Designing a minibinder against a gluconate 2-dehydrogenase subunit 3 family protein

How does a small protein grip a surface that mixes acidic side chains, exposed tryptophans and a glycine-rich loop? Nonpolar groups benefit from burial, while charges and backbone groups need partners to replace the water they lose. That is the problem posed by our target, a gluconate 2-dehydrogenase subunit 3 family protein from Planctomycetia. Every structure and binding outcome here is a computational estimate, and none has been measured.

The target sequence: MDSTSTESFFCPNMSELTTPIDAYKAIIDQLVDEVRGFGHAGHVVEHSLFSKAPAHRRFNEFIQTLPPENRTLLSEMIQEERDGAIHDVLAALTWWLTSQDVGLTFRGEAMPIEFSGMGLHGDYVGRRDGWDWPTDGQDQG

The starting binder: MKKEMLERTIRVNLGMIRYLGVEVSKELVEALYEIIDRYGDSDPRKAMRLINKVSKEYYERNR

A model of the two together, with the target as the first chain:
Amino acid sequence: MDSTSTESFFCPNMSELTTPIDAYKAIIDQLVDEVRGFGHAGHVVEHSLFSKAPAHRRFNEFIQTLPPENRTLLSEMIQEERDGAIHDVLAALTWWLTSQDVGLTFRGEAMPIEFSGMGLHGDYVGRRDGWDWPTDGQDQG
Amino acid sequence: MKKEMLERTIRVNLGMIRYLGVEVSKELVEALYEIIDRYGDSDPRKAMRLINKVSKEYYERNR
């Protein structure tokens, strides 16, 4: 059986993580790049629906009454509150992780959640806003 | 990151301090909002770091 690949032998995919700091960055970036977009904001503009769930029929009926510019505004409001909820959960979790002898590990090693000084929530918002990760040389600017 | 997210951070930090059993002083609240006034537009990254640091130091001093 031939198991050849261009990056054969030992060349993990870009998504394979090897250090706790890289794992931390990947977690935050997944929240920004994927999880924040899992909500219903896009559906409002793209499909004129909140969701297809029967429980959301009243929301969908309301959305159907809106002109397109108001659907856009509603979509923005939905996304903004979703981002706020993610931020608040991360801020509260940061308190637990830094003040209550609770921690996160990657493969048994402590995850350096304080390396930026921003907390999980600050890193989330910064990455959402396009800020670069600090370099190892303490990019404080 | 606009002042709204900095304000949300303040609200969560004050809520956590209270949840952990420490009374929030008027002086702390004023200091945190002053950070937004001073740095919120010009250096929001610094504002966030300072909001978190000041909140945490207050908690550690008063727990």

The binder has 63 residues and meets the target mainly through helices 1 and 3. Every residue we discuss with a higher number belongs to the target. Each design applies one or two swaps to the baseline, meaning the best binder so far.

1. We begin with I36A/R49K. I36, in helix 2, has no lasting target contact, while R49, in helix 3, hydrogen-bonds to the target's S116 backbone and rests against G117 and M118. The binder bearing these swaps is predicted to engage the target about as tightly as the baseline does. A36 stays out of contact, and K49 trades the hydrogen bond for a salt bridge to D139 and contact with G141. The exchange may be roughly even, and we keep the starting binder.

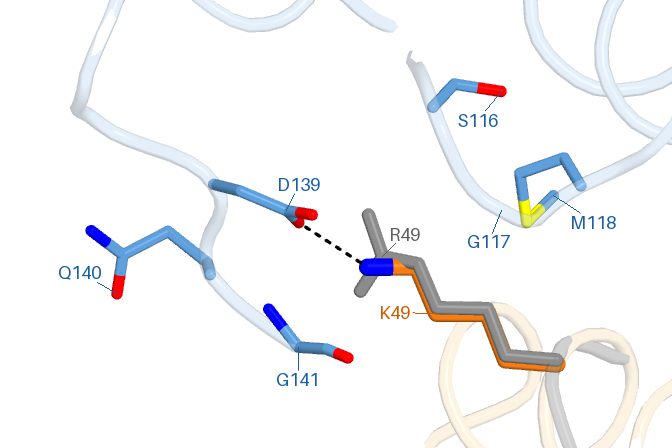
R49K, with the old side chain in gray, the new one in orange, and target residues including S116, M118 and D139 in blue. The close-ups each come from a single predicted structure, whose polar contacts are dashed; the description keeps to bonds found in a majority of the models.

2. R45I replaces a helix 3 arginine that lies against the target's M118 and W131. In the prediction, R45I seems to leave affinity intact. Isoleucine reaches both partners, although the binder's M1 and P44 lose touch with W131. Nonpolar contact probably matters more here than charge. The baseline is unchanged.

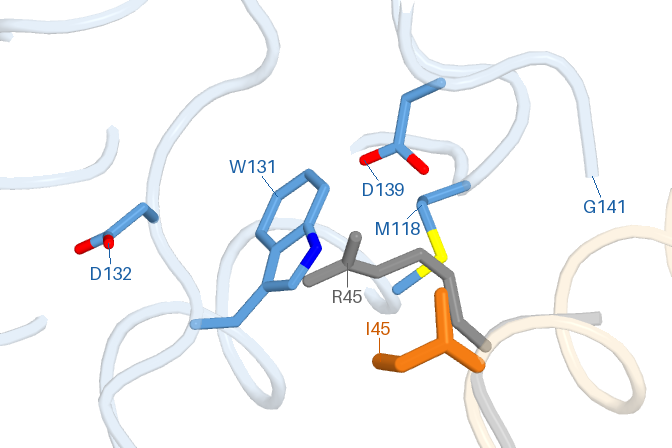
R45I beside target residues M118, W131 and D132.

3. R8H/L20K alters helix 1 twice. R8 forms salt bridges with the target's E81 and D88 and hydrogen-bonds to the G84 backbone, while L20 touches W95 and Q100. Note on this pair: predicted binding goes down sharply. H8 contacts only D88, with a hydrogen bond, and K20 merely grazes S99. Lost charge pairing and lost tryptophan cover could both contribute, and we keep neither swap.

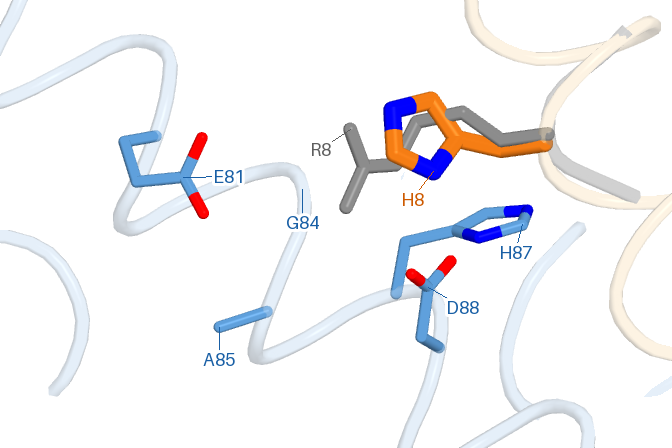
R8H near target residues E81, G84 and D88.

4. R8I changes only that arginine, the partner of the target's E81, G84 and D88. The binder bearing R8I is predicted to engage the target far less tightly than the baseline does, so we discard it. Its placement is too uncertain for us to describe new contacts. Still, isoleucine offers neither charge nor side-chain hydrogen bonds, which this acidic patch plausibly needs.

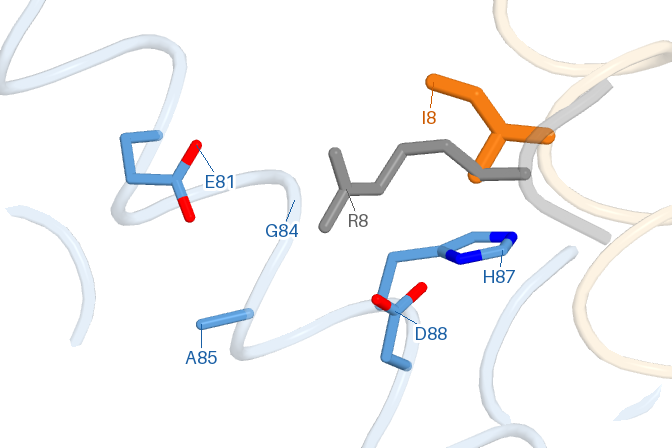
R8I with target residues E81, G84, H87 and D88.

5. N13D puts a charge on a helix 1 residue that touches and hydrogen-bonds to the target's W95. The swap seems to enhance computed affinity, and it enters the baseline. D13 keeps both interactions, and the binder's N52 gains a hydrogen bond to the target's G117 backbone. A carboxylate may accept the tryptophan's ring NH better than an amide does, though that explanation is tentative.

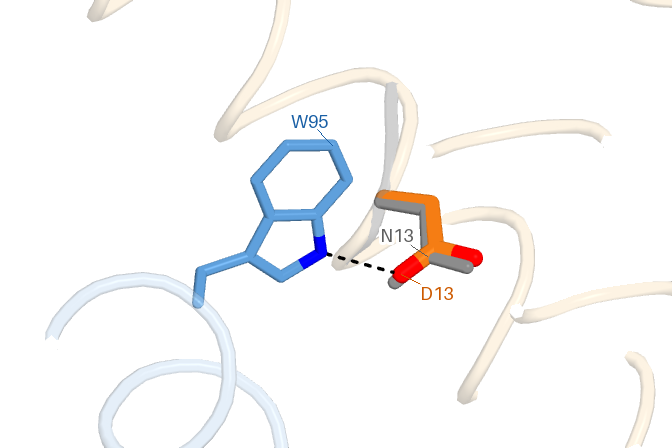
N13D next to target residue W95.

6. Now consider M5D/R49Q. M5, in helix 1, sits against the target's D83, G84, H87 and V125, and R49 holds the loop from S116 to M118. Here, predicted binding goes up, and both swaps join N13D in the baseline. Q49 preserves the loop contacts. D5 keeps V125 and forms a salt bridge with R128, despite the like charge of D129 nearby. That bridge may help, but we cannot separate the two swaps.

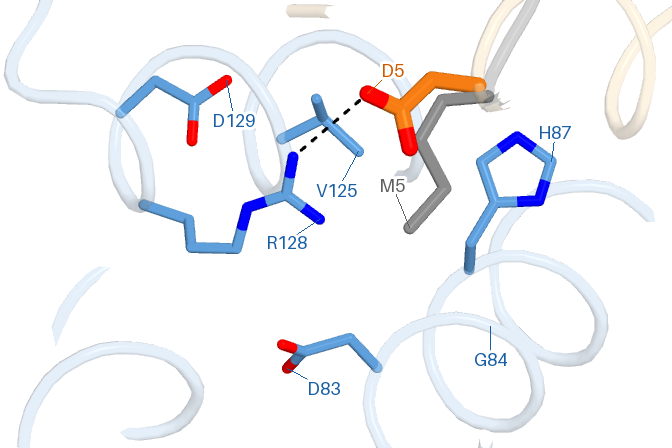
M5D among target residues H87, V125, R128 and D129.

7. Q49W/N52I changes two helix 3 residues facing that loop. Q49 hydrogen-bonds to the target's S116 backbone, and N52 to H121 and the backbones of G117 and M118. This binder is expected to engage the target less tightly than the baseline does. W49 leans on G117 and I52 on M118 and H121, but those hydrogen bonds all vanish. Exposed backbone probably prefers polar partners, and we keep the baseline.

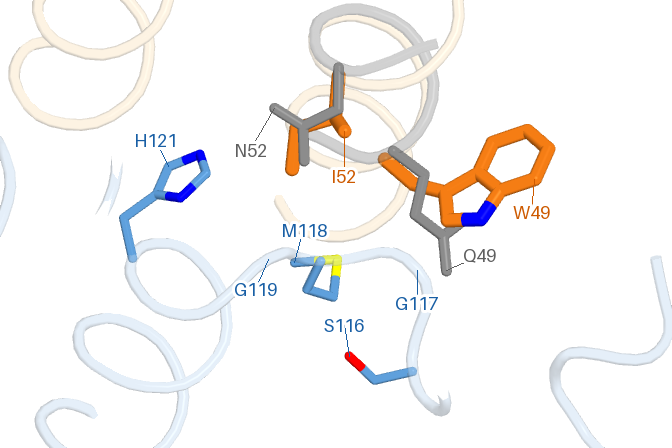
Q49W/N52I with target residues S116, G117, M118 and H121.

8. In M16V/S55H, the helix 1 methionine spans the target's A92, W95 and W96, and the helix 3 serine touches W95. The pair seems to diminish modelled affinity and is dropped. H55 still meets W95, while V16 retains A92 and W95 but misses W96. Valine may be too short or histidine too bulky, and new contacts elsewhere apparently do not compensate.

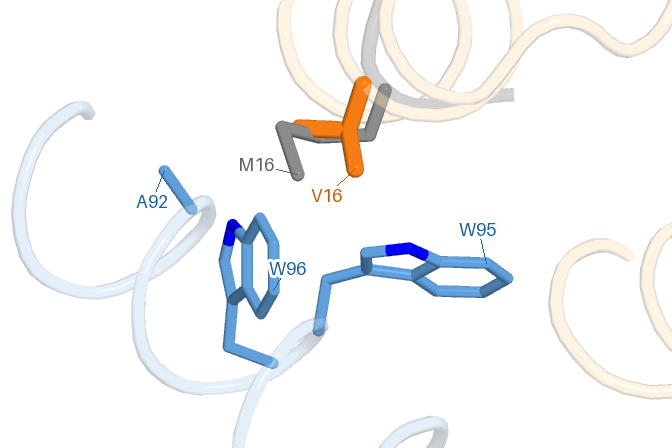
M16V beside target residues A92, W95 and W96.

9. D5F/D13F replaces the aspartates that pair with the target's R128 and W95, respectively. Note on D5F/D13F: predicted binding stays put, and so does our baseline. F5 lies against D83, H87, V125 and R128, with a backbone hydrogen bond to H87, and F13 nestles among A91, W95 and H121. Broader surface contact may make up for the lost polar interactions.

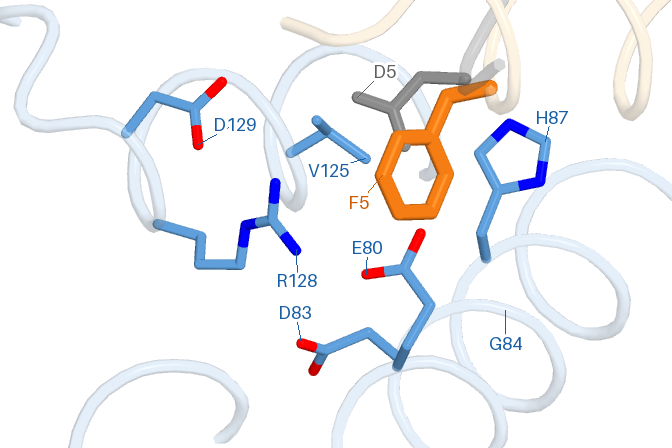
D5F among target residues D83, H87, V125 and R128.

10. E4P/D5T removes two acids early in helix 1. E4 sits near the target's similarly charged E80, and D5 bridges to R128 while lying close to D129. The resulting binder is predicted to hold about as tightly as the baseline, which we retain. P4 makes no persistent contact, and T5 touches only V125. Relief from repulsion may offset the missing salt bridge.

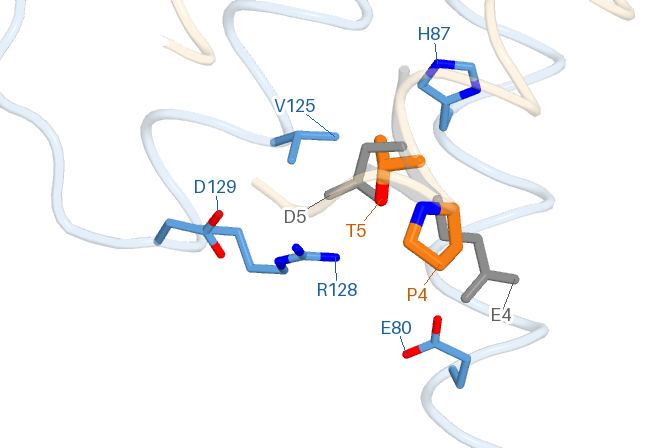
E4P/D5T near target residues E80, V125, R128 and D129.

11. K2S/D13N changes a loop lysine that brushes the target's E80 and R128, and returns W95's hydrogen-bond partner to asparagine. These swaps seem to leave predicted affinity intact, so the baseline stands. S2 has no stable contact, N13 still bonds to W95, and the binder's N52 loses its bond to G117. The contacts do not explain why undoing an earlier gain costs so little in this setting.

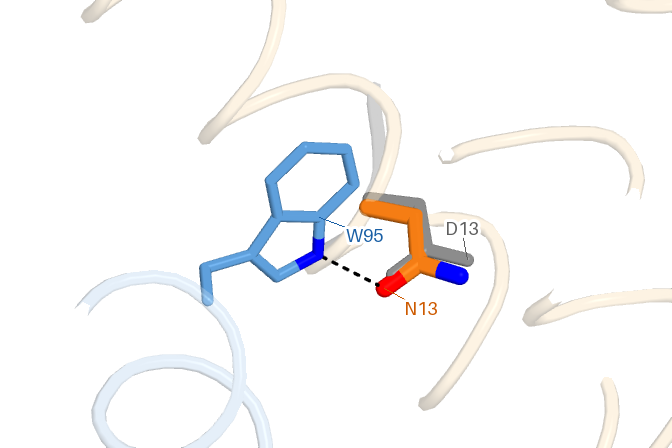
D13N next to target residue W95.

12. Next is V12F/Q49R. V12, in helix 1, fits against the target's D88, A91 and A92, while Q49 lies along S116, G117 and M118. For this pair, computed binding goes down, and we keep neither swap. F12 adds contact with W95, and R49 keeps the S116 bond but loses M118. The ring may be too large for valine's seat, although the returning arginine could share the blame.

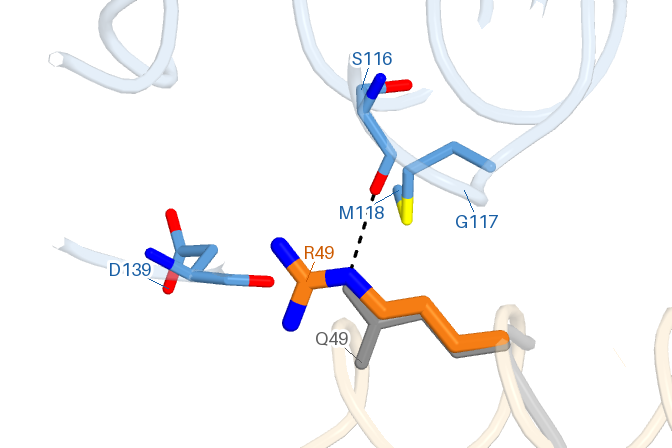
Q49R beside target residues S116, G117 and M118.

13. I17W/D43S replaces a helix 1 isoleucine resting on the target's W95 and a loop aspartate that skims G141. The binder bearing them is predicted to engage the target less tightly than the baseline does, and we set it aside. W17 still contacts W95, S43 has no regular partner, and the binder's S55 and R8 lose W95 and E81, respectively. Perhaps the larger ring shifts the fit.

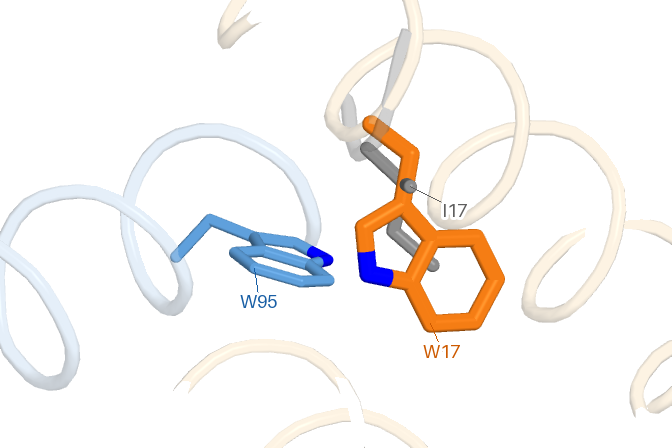
I17W next to target residue W95.

14. R8I/M48L revisits the arginine at the target's acidic patch and changes a helix 3 methionine lying against M118, H121 and G122. The pair seems to diminish predicted affinity greatly and is discarded. I8 only grazes H87 and D88, and L48 loses H121. Since R8I alone is very costly in design 4, the missing arginine is the likeliest cause, and leucine's effect remains unknown.

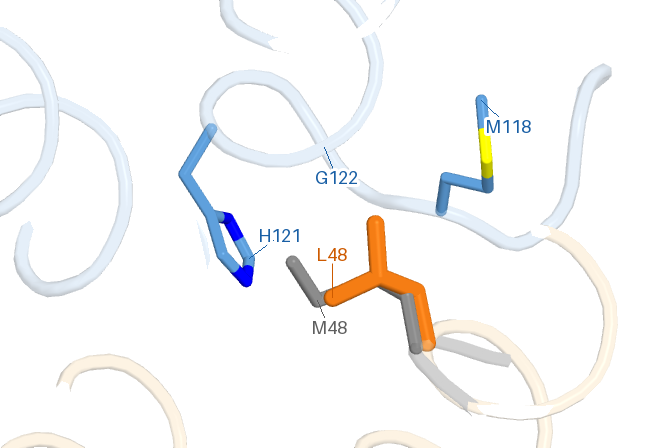
M48L among target residues M118, H121 and G122.

15. M1R/M16V swaps two methionines. M1, in the opening loop, covers the target's V125 and W131 and bonds through its backbone to D129, while M16 spans A92, W95 and W96. Note on this design: modelled binding goes down, so the baseline holds. R1 finds no settled contact, and V16 touches only W95. Lost nonpolar contact at either site may outweigh a new salt bridge from the binder's K2 to D129.

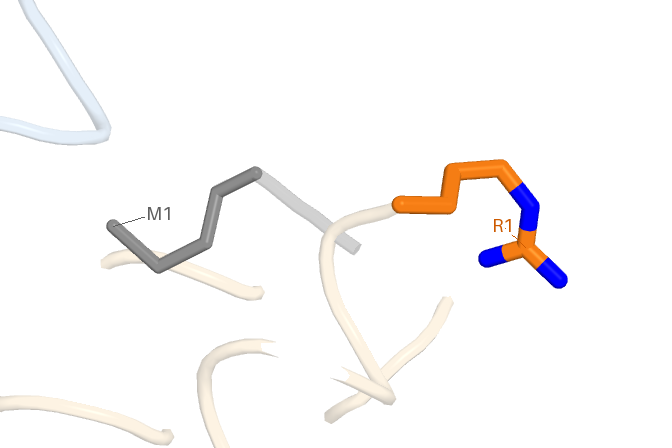
M1R, with the old binder laid onto the new pose and no target residue near enough to draw.

16. E7K/L20F makes two changes in helix 1. E7 has no consistent target contact, and L20 now touches only the target's W95. This binder is predicted to engage the target more tightly than the baseline does, and both swaps carry forward. F20 reaches W95, W96 and Q100, and the binder's Y59 gains S99. Aromatic packing is a plausible reason, although K7, without direct contact, might add long-range attraction to this acidic target.

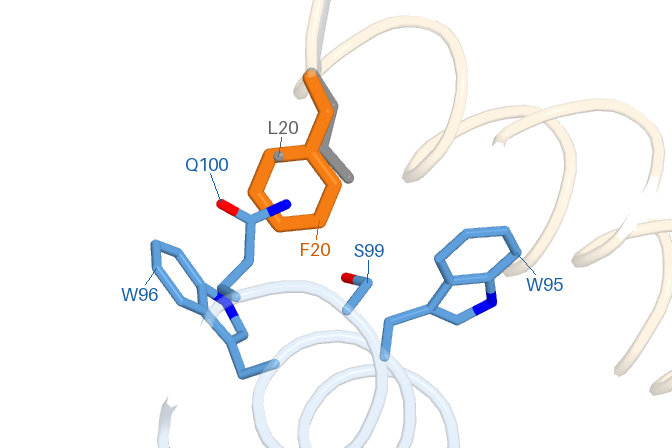
L20F with target residues W95, W96, S99 and Q100.

17. D13F/F20V replaces the aspartate bonded to the target's W95 and the ring spanning W95, W96 and Q100. The swaps seem to diminish computed affinity, and neither is kept. F13 meets A91, W95 and H121 without the hydrogen bond, while V20 reaches only W95. Because F13 is tolerated in design 9, suspicion falls on the smaller residue at 20, though neither design isolates a swap.

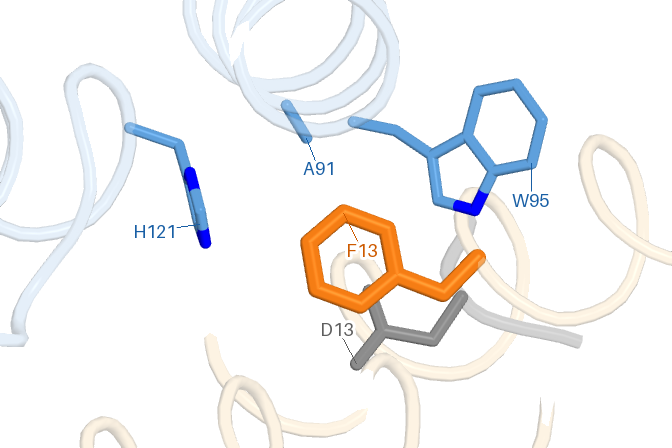
D13F among target residues A91, W95 and H121.

The best binder overall is design 16, carrying M5D/E7K/N13D/L20F/R49Q, and it is predicted to bind far better than the starting one.

Its sequence: MKKEDLKRTIRVDLGMIRYFGVEVSKELVEALYEIIDRYGDSDPRKAMQLINKVSKEYYERNR

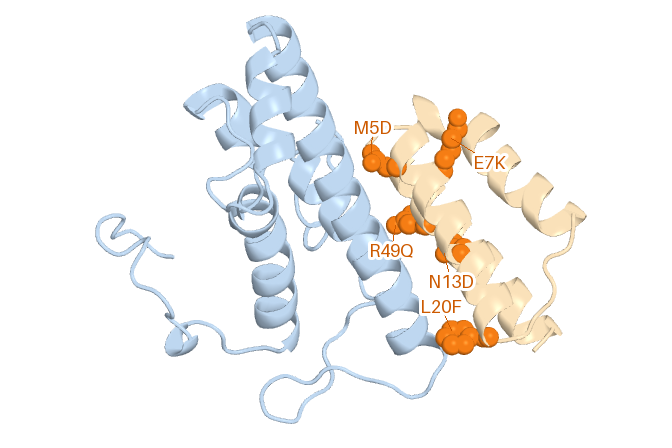
The final complex, with the target in pale blue, the binder in pale orange, and side chains that differ from the start as orange spheres.

So what does this target want? Most clearly, the predictions favor arginine at binder position 8, pairing with the target's D88 and the G84 backbone. Every design that removes it fares far worse. Around the target's W95 and W96, they favor a nonpolar cover of methionine at 16, isoleucine at 17 and phenylalanine at 20, with compact valine nearby at 12, though that evidence comes from paired swaps. Aspartate at 13 is favored as a hydrogen-bond partner for W95, but alternatives pass in some combinations.

Along the target's glycine-rich loop, the predictions favor side chains that hydrogen-bond to backbone, here the binder's Q49 and N52. They also favor keeping the binder's M1 against the target's V125 and W131, while positions 5 and 45 accept quite different chemistry. They argue against combinations that strip the loop of polar partners, enlarge positions 12 or 17, or shorten positions 16 or 20.